A phenylalanine on a loop stands out beside the helices that form most of this binding site. The target is a branched-chain amino acid ABC transporter substrate-binding protein from Streptococcus, possibly just one domain of it, and the binder is a nanobody. All structures are computed, and each change in binding reflects how a model rates the mutant's predicted interface, with nothing measured.

Target sequence: MAVNDFNTIDAIGTNQEGDLTLLIADHLDWRDEKKHLLILQTKINRYLDFIQDEEYKEYFEGEFSQFIIDIHFQFGWSENCRKFLKQVVEITKPLNIIIRIETDV

Starting nanobody: QVQLVESGGGLVQAGGTLKLSCAASGSIIPIADLAWYRQAPGKQRELVASILSEEVIGYADSVKGRFTISKDNAENTLYLRMNSLKPEDTAVYYCKASLLLSTGYYSYWGQGTQVTVSS

This is the structural model for those sequences.
């Protein structure tokens, strides 16, 4: 389960505030930045579909008012990735979806 | 509004081949995240294959090596070539286009085309 596996949610759970939290595990380095960004965009689209189509309701009861997509970058993130995710944040904000970034480096 | 229309489904014997087409009404094929999904009776809809670019293509494990997703930007059409068909491939197949634009996230579904694989 990882960023280049478009059929999975890498991890899902709830936080202490009751938000639904979804993890993207990004294990890719940045040697091929253009391809990496397209992979990440595809993975994010699947997560947005999972949330908007309410697929989480097969595993979790109740209503959620806020969702968190937590992206964990094993090899950090590039300047172009930062610019891309800034645009994603603007798109997801009206949907009550928060993008969070964590890095190993 | 974008409309997606699938075609190419039908009845085929196991081991056979089908090619599905998804024609789009707008010029979205070059820029959209494109996918084929399928839904068998009593099952959830599942992702079969996706293509964002020639370098970013994904397949479900159950179809790897047998199915090929492709697109033709000039024809504004998405394809799924299905080889070595099995009875478990029987489902309604849907195309989906997703657009992540500065104005929002937009998804469009086709109406579906039936694929039936007899043993």
């Amino acid at each position: 389960m990882a960023v280049n596996d478009f059929n999975t949610i890498d991890a899902i759970g709830t936080n202490q505030e009751g938000d639904l939290t979804l993890l993207i595990a990004d294990h890719l380095d940045w040697r091929d930045e253009k391809k990496h960004l397209l992979i990440l965009q595809t993975k994010i689209n699947r997560y947005l579909d999972f949330i908007q189509d309410e697929e989480y309701k097969e595993y979790f009861e109740g209503e959620f008012s806020q969702f968190i997509i937590d992206i964990h970058f094993q090899f950090g993130w590039s300047e172009n990735c930062r610019k891309f995710l800034k645009q994603v944040v603007e798109i997801t904000k009206p949907l009550n979806i928060i993008i969070r970034i964590e890095t190993d480096v | 509004q974008v409309q997606l229309v699938e075609s190419g489904g039908g009845l085929v014997q196991a081991g056979g081949t089908l090619k599905l087409s998804c024609a789009a009404s707008g010029s979205i094929i070059p820029i959209a995240d494109l996918a084929w999904y399928r839904q068998a009776p009593g099952k959830q809809r599942e992702l079969v294959a996706s293509i964002l670019s020639e370098e970013v293509i994904g397949y479900a494990d159950s179809v790897k090596g047998r199915f090929t997703i492709s697109k033709d930007n000039a024809e504004n059409t998405l394809y799924l070539r299905m080889n070595s068909l099995k009875p478990e491939d029987t489902a309604v197949y849907y195309c989906k286009a997703s657009l992540l634009l500065s104005t929002g996230y937009y998804s469009y579904w086709g109406q579906g085309t039936q694929v039936t694989v007899s043993s």

Numbering runs sequentially along each chain, without antibody conventions. At the start, the nanobody's CDR2 lies against the target's F6 and L38, D33 in CDR1 pairs with target R46, and CDR3 reaches from target D49 to I91. Each mutant is built from the current lead and compared with it, and all mutations are in the nanobody.

Q: What does V56I in CDR2 do?

A: Predicted affinity falls. Isoleucine keeps valine's contacts with target F6, L38 and I39 and also reaches K35. Since none of these is lost, the contacts do not explain the decline. The starting design remains the current lead.

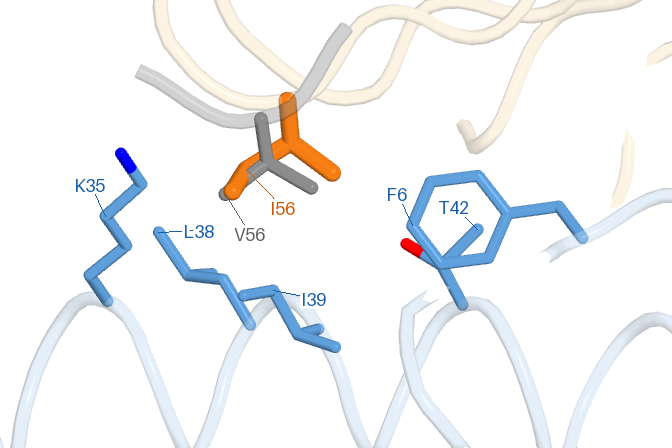
V56I beside target F6, K35, L38 and I39, with the old side chain gray, the new one orange and target residues blue. The close-ups each come from a single predicted structure, whose polar contacts are dashed; the discussion ignores those that don't recur across predictions.

Q: How does G104I in CDR3 fare?

A: The calculation strongly disfavors it. The glycine only grazes target I91, and with isoleucine there the model cannot place the nanobody reliably. The loop may need glycine's small size or its backbone freedom.

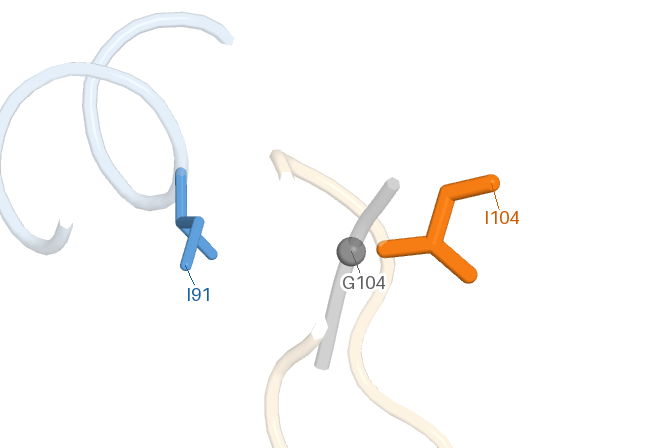
G104I near target I91, laid onto the earlier design's pose.

Q: And G104L?

A: Predicted affinity drops sharply, again with no dependable binding arrangement. Leucine branches farther from the backbone than isoleucine, so the difficulty near target I91 seems to go beyond one side-chain shape.

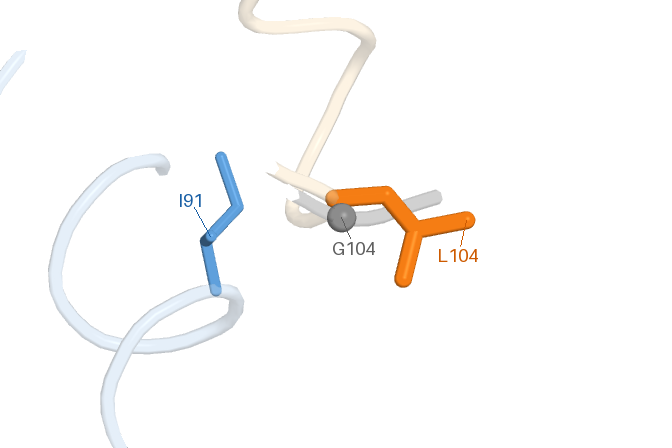
G104L near target I91, overlaid on the earlier pose.

Q: What happens when E55A in CDR2 is combined with S98H in CDR3?

A: The pair is predicted to destabilize the complex greatly, and it is dropped. Alanine removes a negative charge close to target D32, while histidine adds bulk where serine lightly brushes target R46 and D49. The resulting structure is too uncertain to interpret, and neither mutation can be singled out.

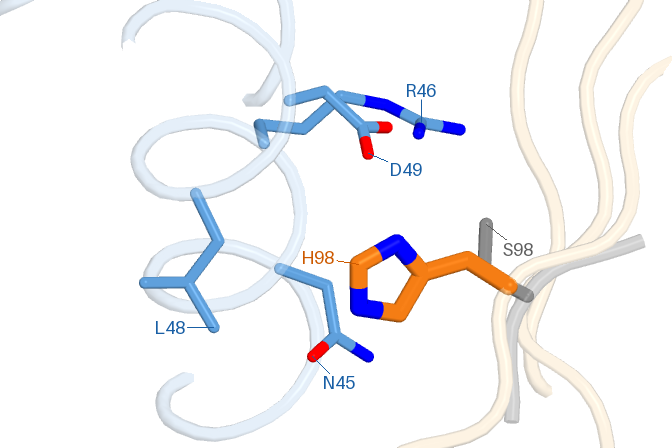
S98H with target N45, R46, L48 and D49.

Q: What about E55D together with K96H in CDR3?

A: This mutant is also heavily disfavored by the calculation and has no reliable docking position. Aspartate keeps the charge near target D32 on a shorter arm. Histidine, short and mostly neutral, is a poor substitute for lysine in the salt bridge to target D49, though either mutation could be responsible.

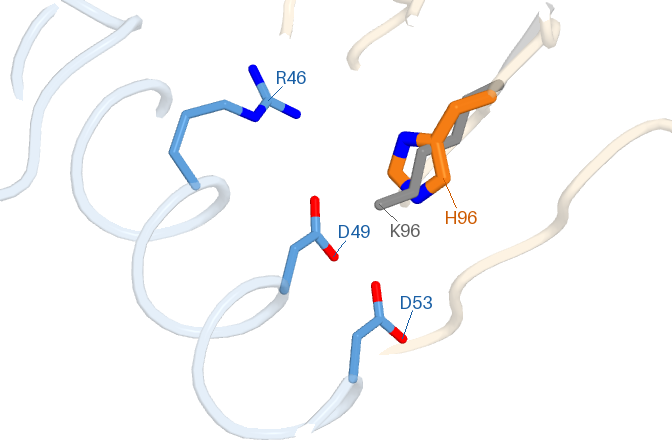
K96H with target R46, D49 and D53.

Q: What does E55R do on its own?

A: Predicted affinity falls steeply. On paper, arginine turns the repulsion between nanobody E55 and target D32 into an attraction, yet the model no longer settles on a complex. The contacts do not show why, and the glutamate stays.

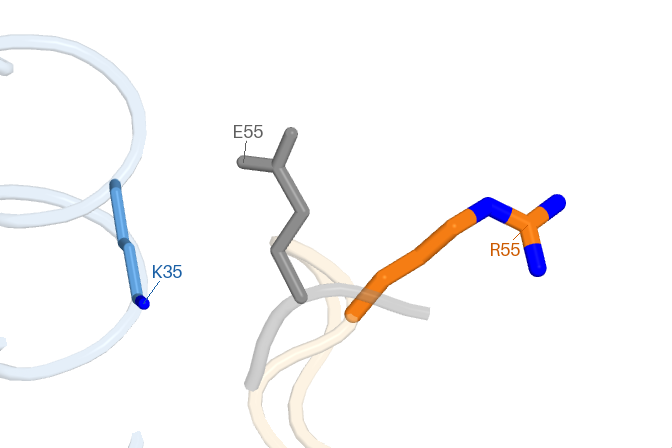
E55R near target K35, laid onto the earlier design's pose.

Q: How does G104V compare with the current lead?

A: It is predicted to be much less stable on the target, with no trustworthy placement. Valine, leucine and isoleucine all give the same result, which suggests that this spot in CDR3 cannot take a branched hydrophobic side chain, even with target I91 nearby.

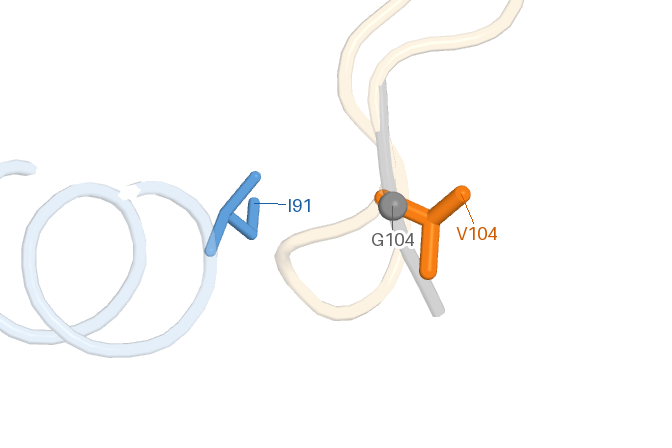
G104V near target I91, overlaid on the earlier pose.

Q: What comes of D33W in CDR1 with L52K in CDR2?

A: Predicted affinity rises, and this mutant becomes the current lead. Tryptophan gives up aspartate's hydrogen bond to target N45 and salt bridge to R46, and instead lies across T42, N45, R46 and D49. Lysine keeps leucine's contact with target L38 but loses the one with Q41.

The surrounding interface shifts too. Nanobody Y37 and S50 gain hydrogen bonds to the target's E55 and N7 respectively, while nanobody Y105 loses its bond to the backbone of target N45. The gain belongs to the pair, since neither mutation is made alone.

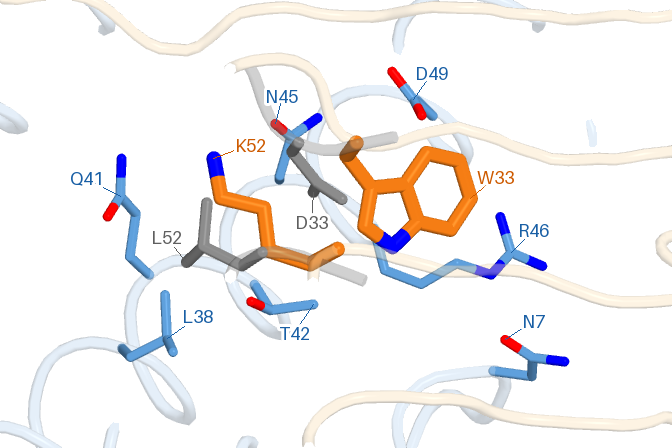
D33W and L52K with target L38, Q41, T42, N45, R46 and D49.

Q: What is the effect of V56L?

A: The calculation favors it, so it is carried forward. Leucine still rests against target F6 and L38, and valine's contact with target T42 passes to nanobody K52. Leucine may fit this hydrophobic patch better than side chains that branch next to the backbone, although isoleucine was tried in a different background.

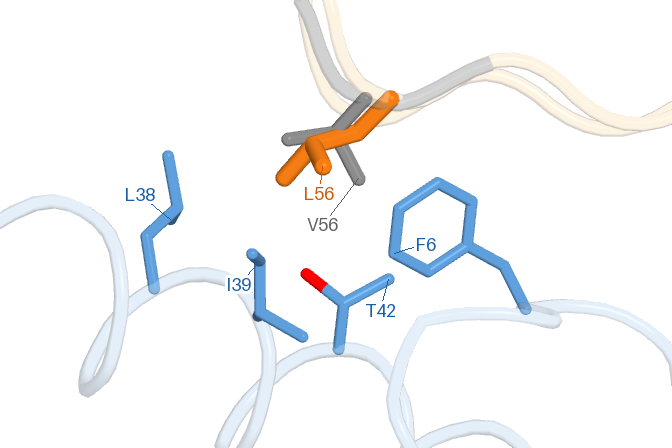
V56L with target F6, L38, I39 and T42.

Q: What does S53T in CDR2 change?

A: It is predicted to stabilize the complex and joins the current lead. Serine has no consistent contact with the target, whereas threonine just reaches target L38. The added methyl group may help there or steady the loop, but so faint a contact explains little.

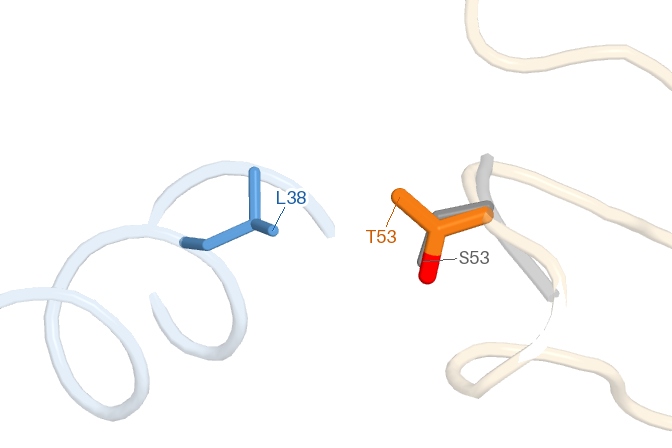
S53T beside target L38.

Q: What follows from W33L?

A: Predicted affinity rises substantially, making this the current lead. Leucine keeps tryptophan's contacts with target N45 and R46, lets go of D49 and picks up F6. Nanobody S50 also comes against target F6, and nanobody L100 against target Q41 and N45, while nanobody K52 leaves target L38. A smaller hydrophobic side chain probably lets the neighboring loops seat more closely.

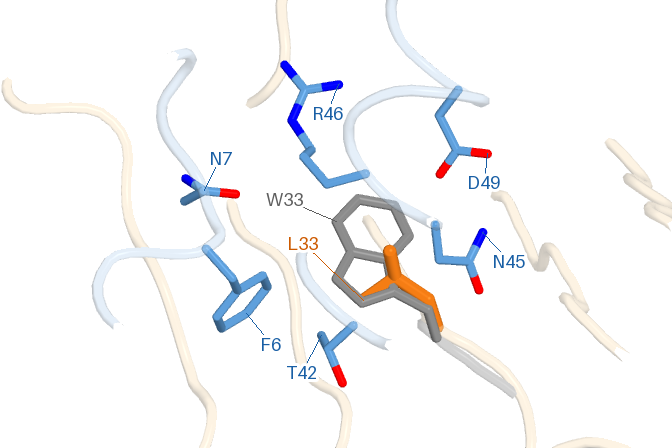
W33L with target F6, T42, N45, R46 and D49.

Q: How do S102Y and Y105E, both in CDR3, fare together?

A: They are strongly disfavored by the calculation and are not kept. Position 102 moves from the fringe of target Q87 and I91 to contact Q41. Glutamate at 105 loses the tyrosine's contacts with target L48 and Q52 and its hydrogen bond to D49, and nanobody L33 slips off target F6 and R46. Repulsion from target D49 is a plausible cause, but the two mutations are not separated.

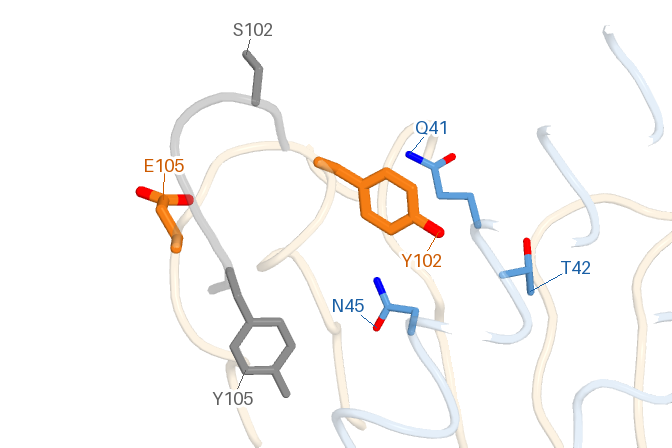
Y105E and S102Y with target Q41, T42 and N45, the old binder laid onto the new pose.

Q: What does Y59H, at the end of CDR2, do?

A: Predicted affinity is essentially unchanged, and the current lead keeps its tyrosine. Either ring only skims target N7, so this position seems to contribute little directly.

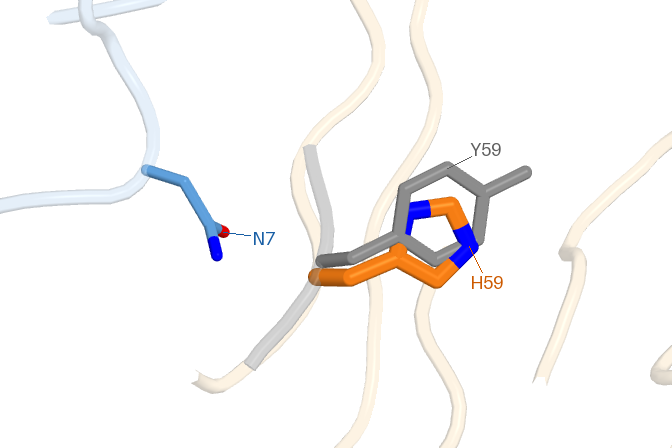
Y59H beside target N7.

Q: What happens with K96G?

A: A large destabilization is predicted. In the current lead, this lysine forms salt bridges with target D49 and D53. Glycine removes them, and the model loses any convincing fit. The acidic patch appears to need a positive partner, which also agrees with the earlier mutant containing K96H.

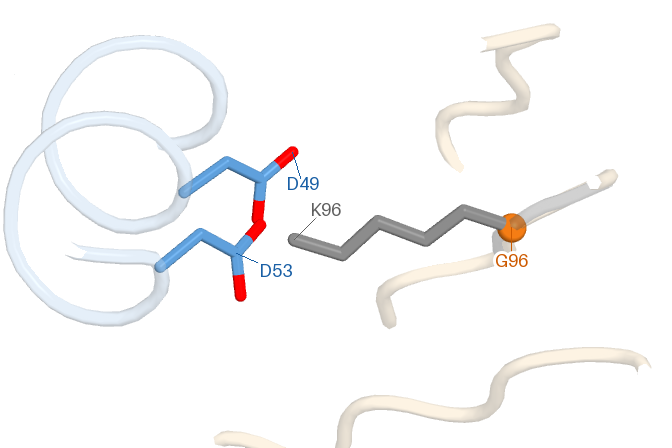
K96G with target D49 and D53, laid onto the earlier design's pose.

Q: And L33P?

A: Predicted affinity falls a long way. Proline touches target D49 in place of leucine's F6, N45 and R46. Nanobody K52 loses its hold on target Q41 and T42, and nanobody L100 loses its side-chain contact with Q41. Proline probably lacks leucine's reach and may also bend CDR1, so leucine stays.

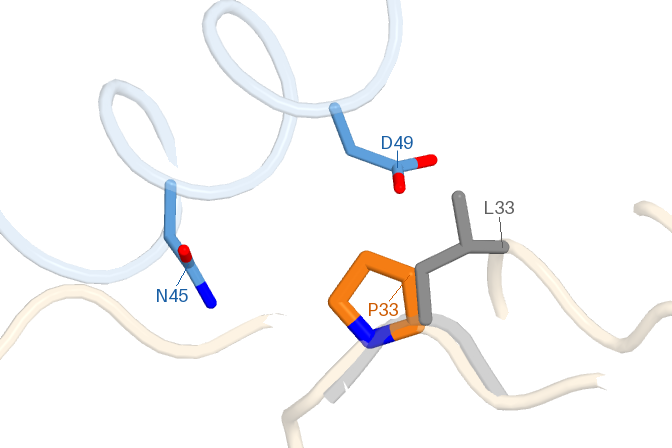
L33P with target N45 and D49, the old binder laid onto the new pose.

Q: How does Y105D do?

A: The calculation disfavors it by a wide margin and finds no reliable complex. Aspartate removes the ring that covers target L48 and Q52, and puts a negative charge where tyrosine hydrogen-bonds to target D49. As with glutamate, lost surface contact and charge repulsion are both likely contributors.

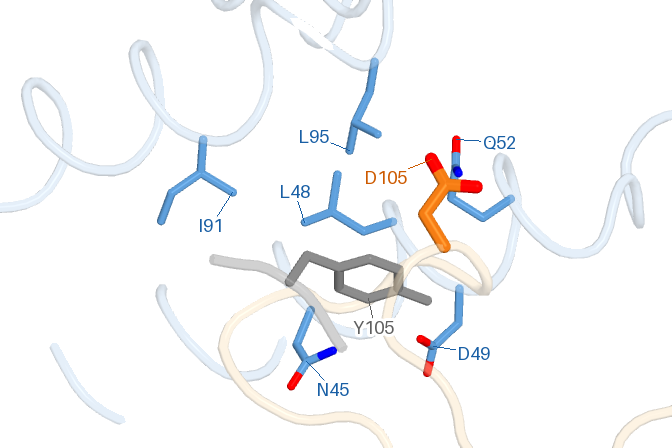
Y105D with target N45, L48, D49 and Q52, overlaid on the earlier pose.

Q: What about L56T with S98N?

A: Together they are predicted to destabilize the complex markedly, and both are discarded. Threonine still meets target F6 and L38, though it is smaller and more polar than leucine. Asparagine loses the hydrogen bonds that S98 now makes to target N45 and D49, and nanobody L33 and S50 both leave target F6. Either mutation may be behind the loss.

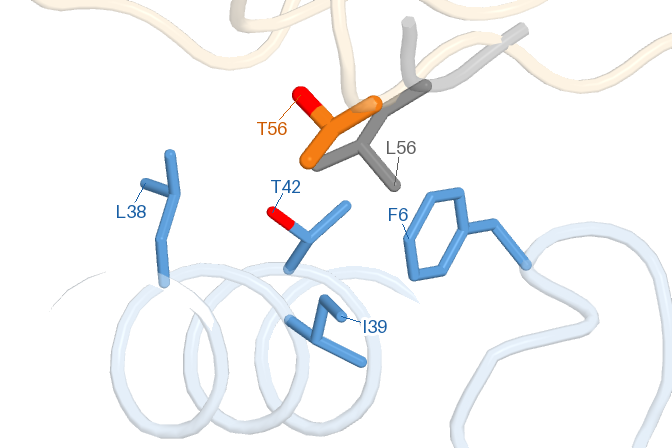
L56T with target F6, L38, I39 and T42.

Q: What happens when L33P is paired with Y59I?

A: Predicted affinity is far below that of the current lead. Proline keeps target N45 but loses F6 and R46, and nanobody K52 and L100 lose their hydrogen bonds to target Q41. Isoleucine, like tyrosine, hardly meets target N7. Since L33P alone causes a large drop, it is probably enough to explain this one.

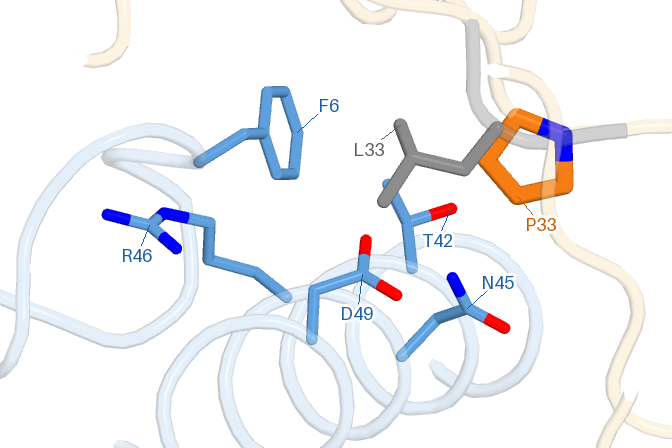
L33P with target F6, T42, N45, R46 and D49.

Q: What does S102N do?

A: The calculation shows no real preference, so serine stays. Both small polar side chains sit at the margin of target Q87 and I91. Nanobody K52 loses its hydrogen bond to target Q41 without an evident cost.

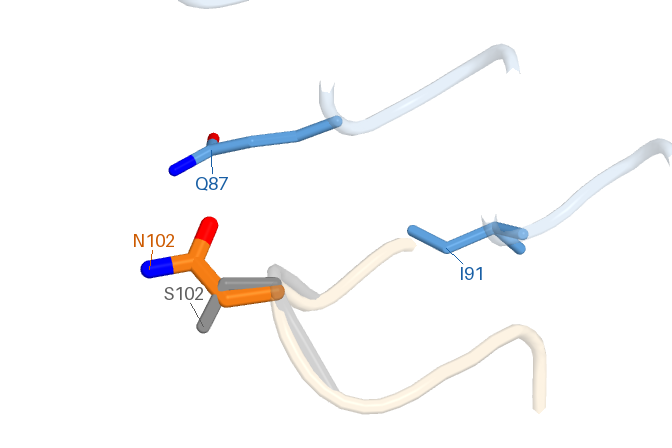
S102N beside target Q87 and I91.

The best design overall is the one reached with W33L. It differs from the start by D33L, L52K, S53T and V56L, and has a much higher predicted affinity and a confidently modelled interface.

Final nanobody: QVQLVESGGGLVQAGGTLKLSCAASGSIIPIALLAWYRQAPGKQRELVASIKTEELIGYADSVKGRFTISKDNAENTLYLRMNSLKPEDTAVYYCKASLLLSTGYYSYWGQGTQVTVSS

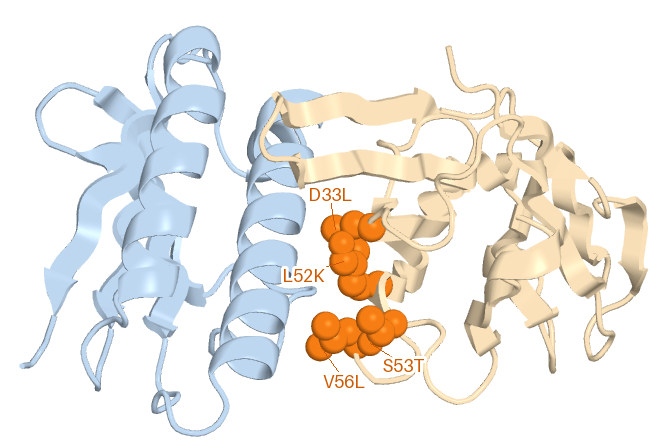
The final complex, with the target pale blue, the nanobody pale orange and side chains that differ from the start as orange spheres.

Q: What does this target want from a binder?

A: The predictions favor medium-sized hydrophobic side chains around target F6. Leucine at nanobody position 33 bridges target F6, N45 and R46, and leucine at 56 covers F6 and L38. Threonine is preferred to serine at 53. Nanobody K52 meets target Q41 and T42, though its own contribution is never isolated.

Along the target helix, the predictions favor keeping CDR3 as it is. Its K96 supplies a positive charge for target D49 and D53, and its Y105 lays a ring over L48 and Q52 while hydrogen-bonding to D49. Its small S98 bonds to target N45 and D49, although it is only mutated in pairs. Nanobody L100, never mutated, nestles among target Q41, I44, N45, L48 and I91, and framework residues Y37, Q44, L47 and W109 extend the modelled interface.

On the nanobody, the calculation argues against proline at 33, acidic residues at 105, removing the lysine at 96, and branched hydrophobic replacements for G104. It also disfavors arginine at 55, despite the nearby target D32. The peripheral positions 59 and 102 accept histidine and asparagine respectively, with no predicted gain.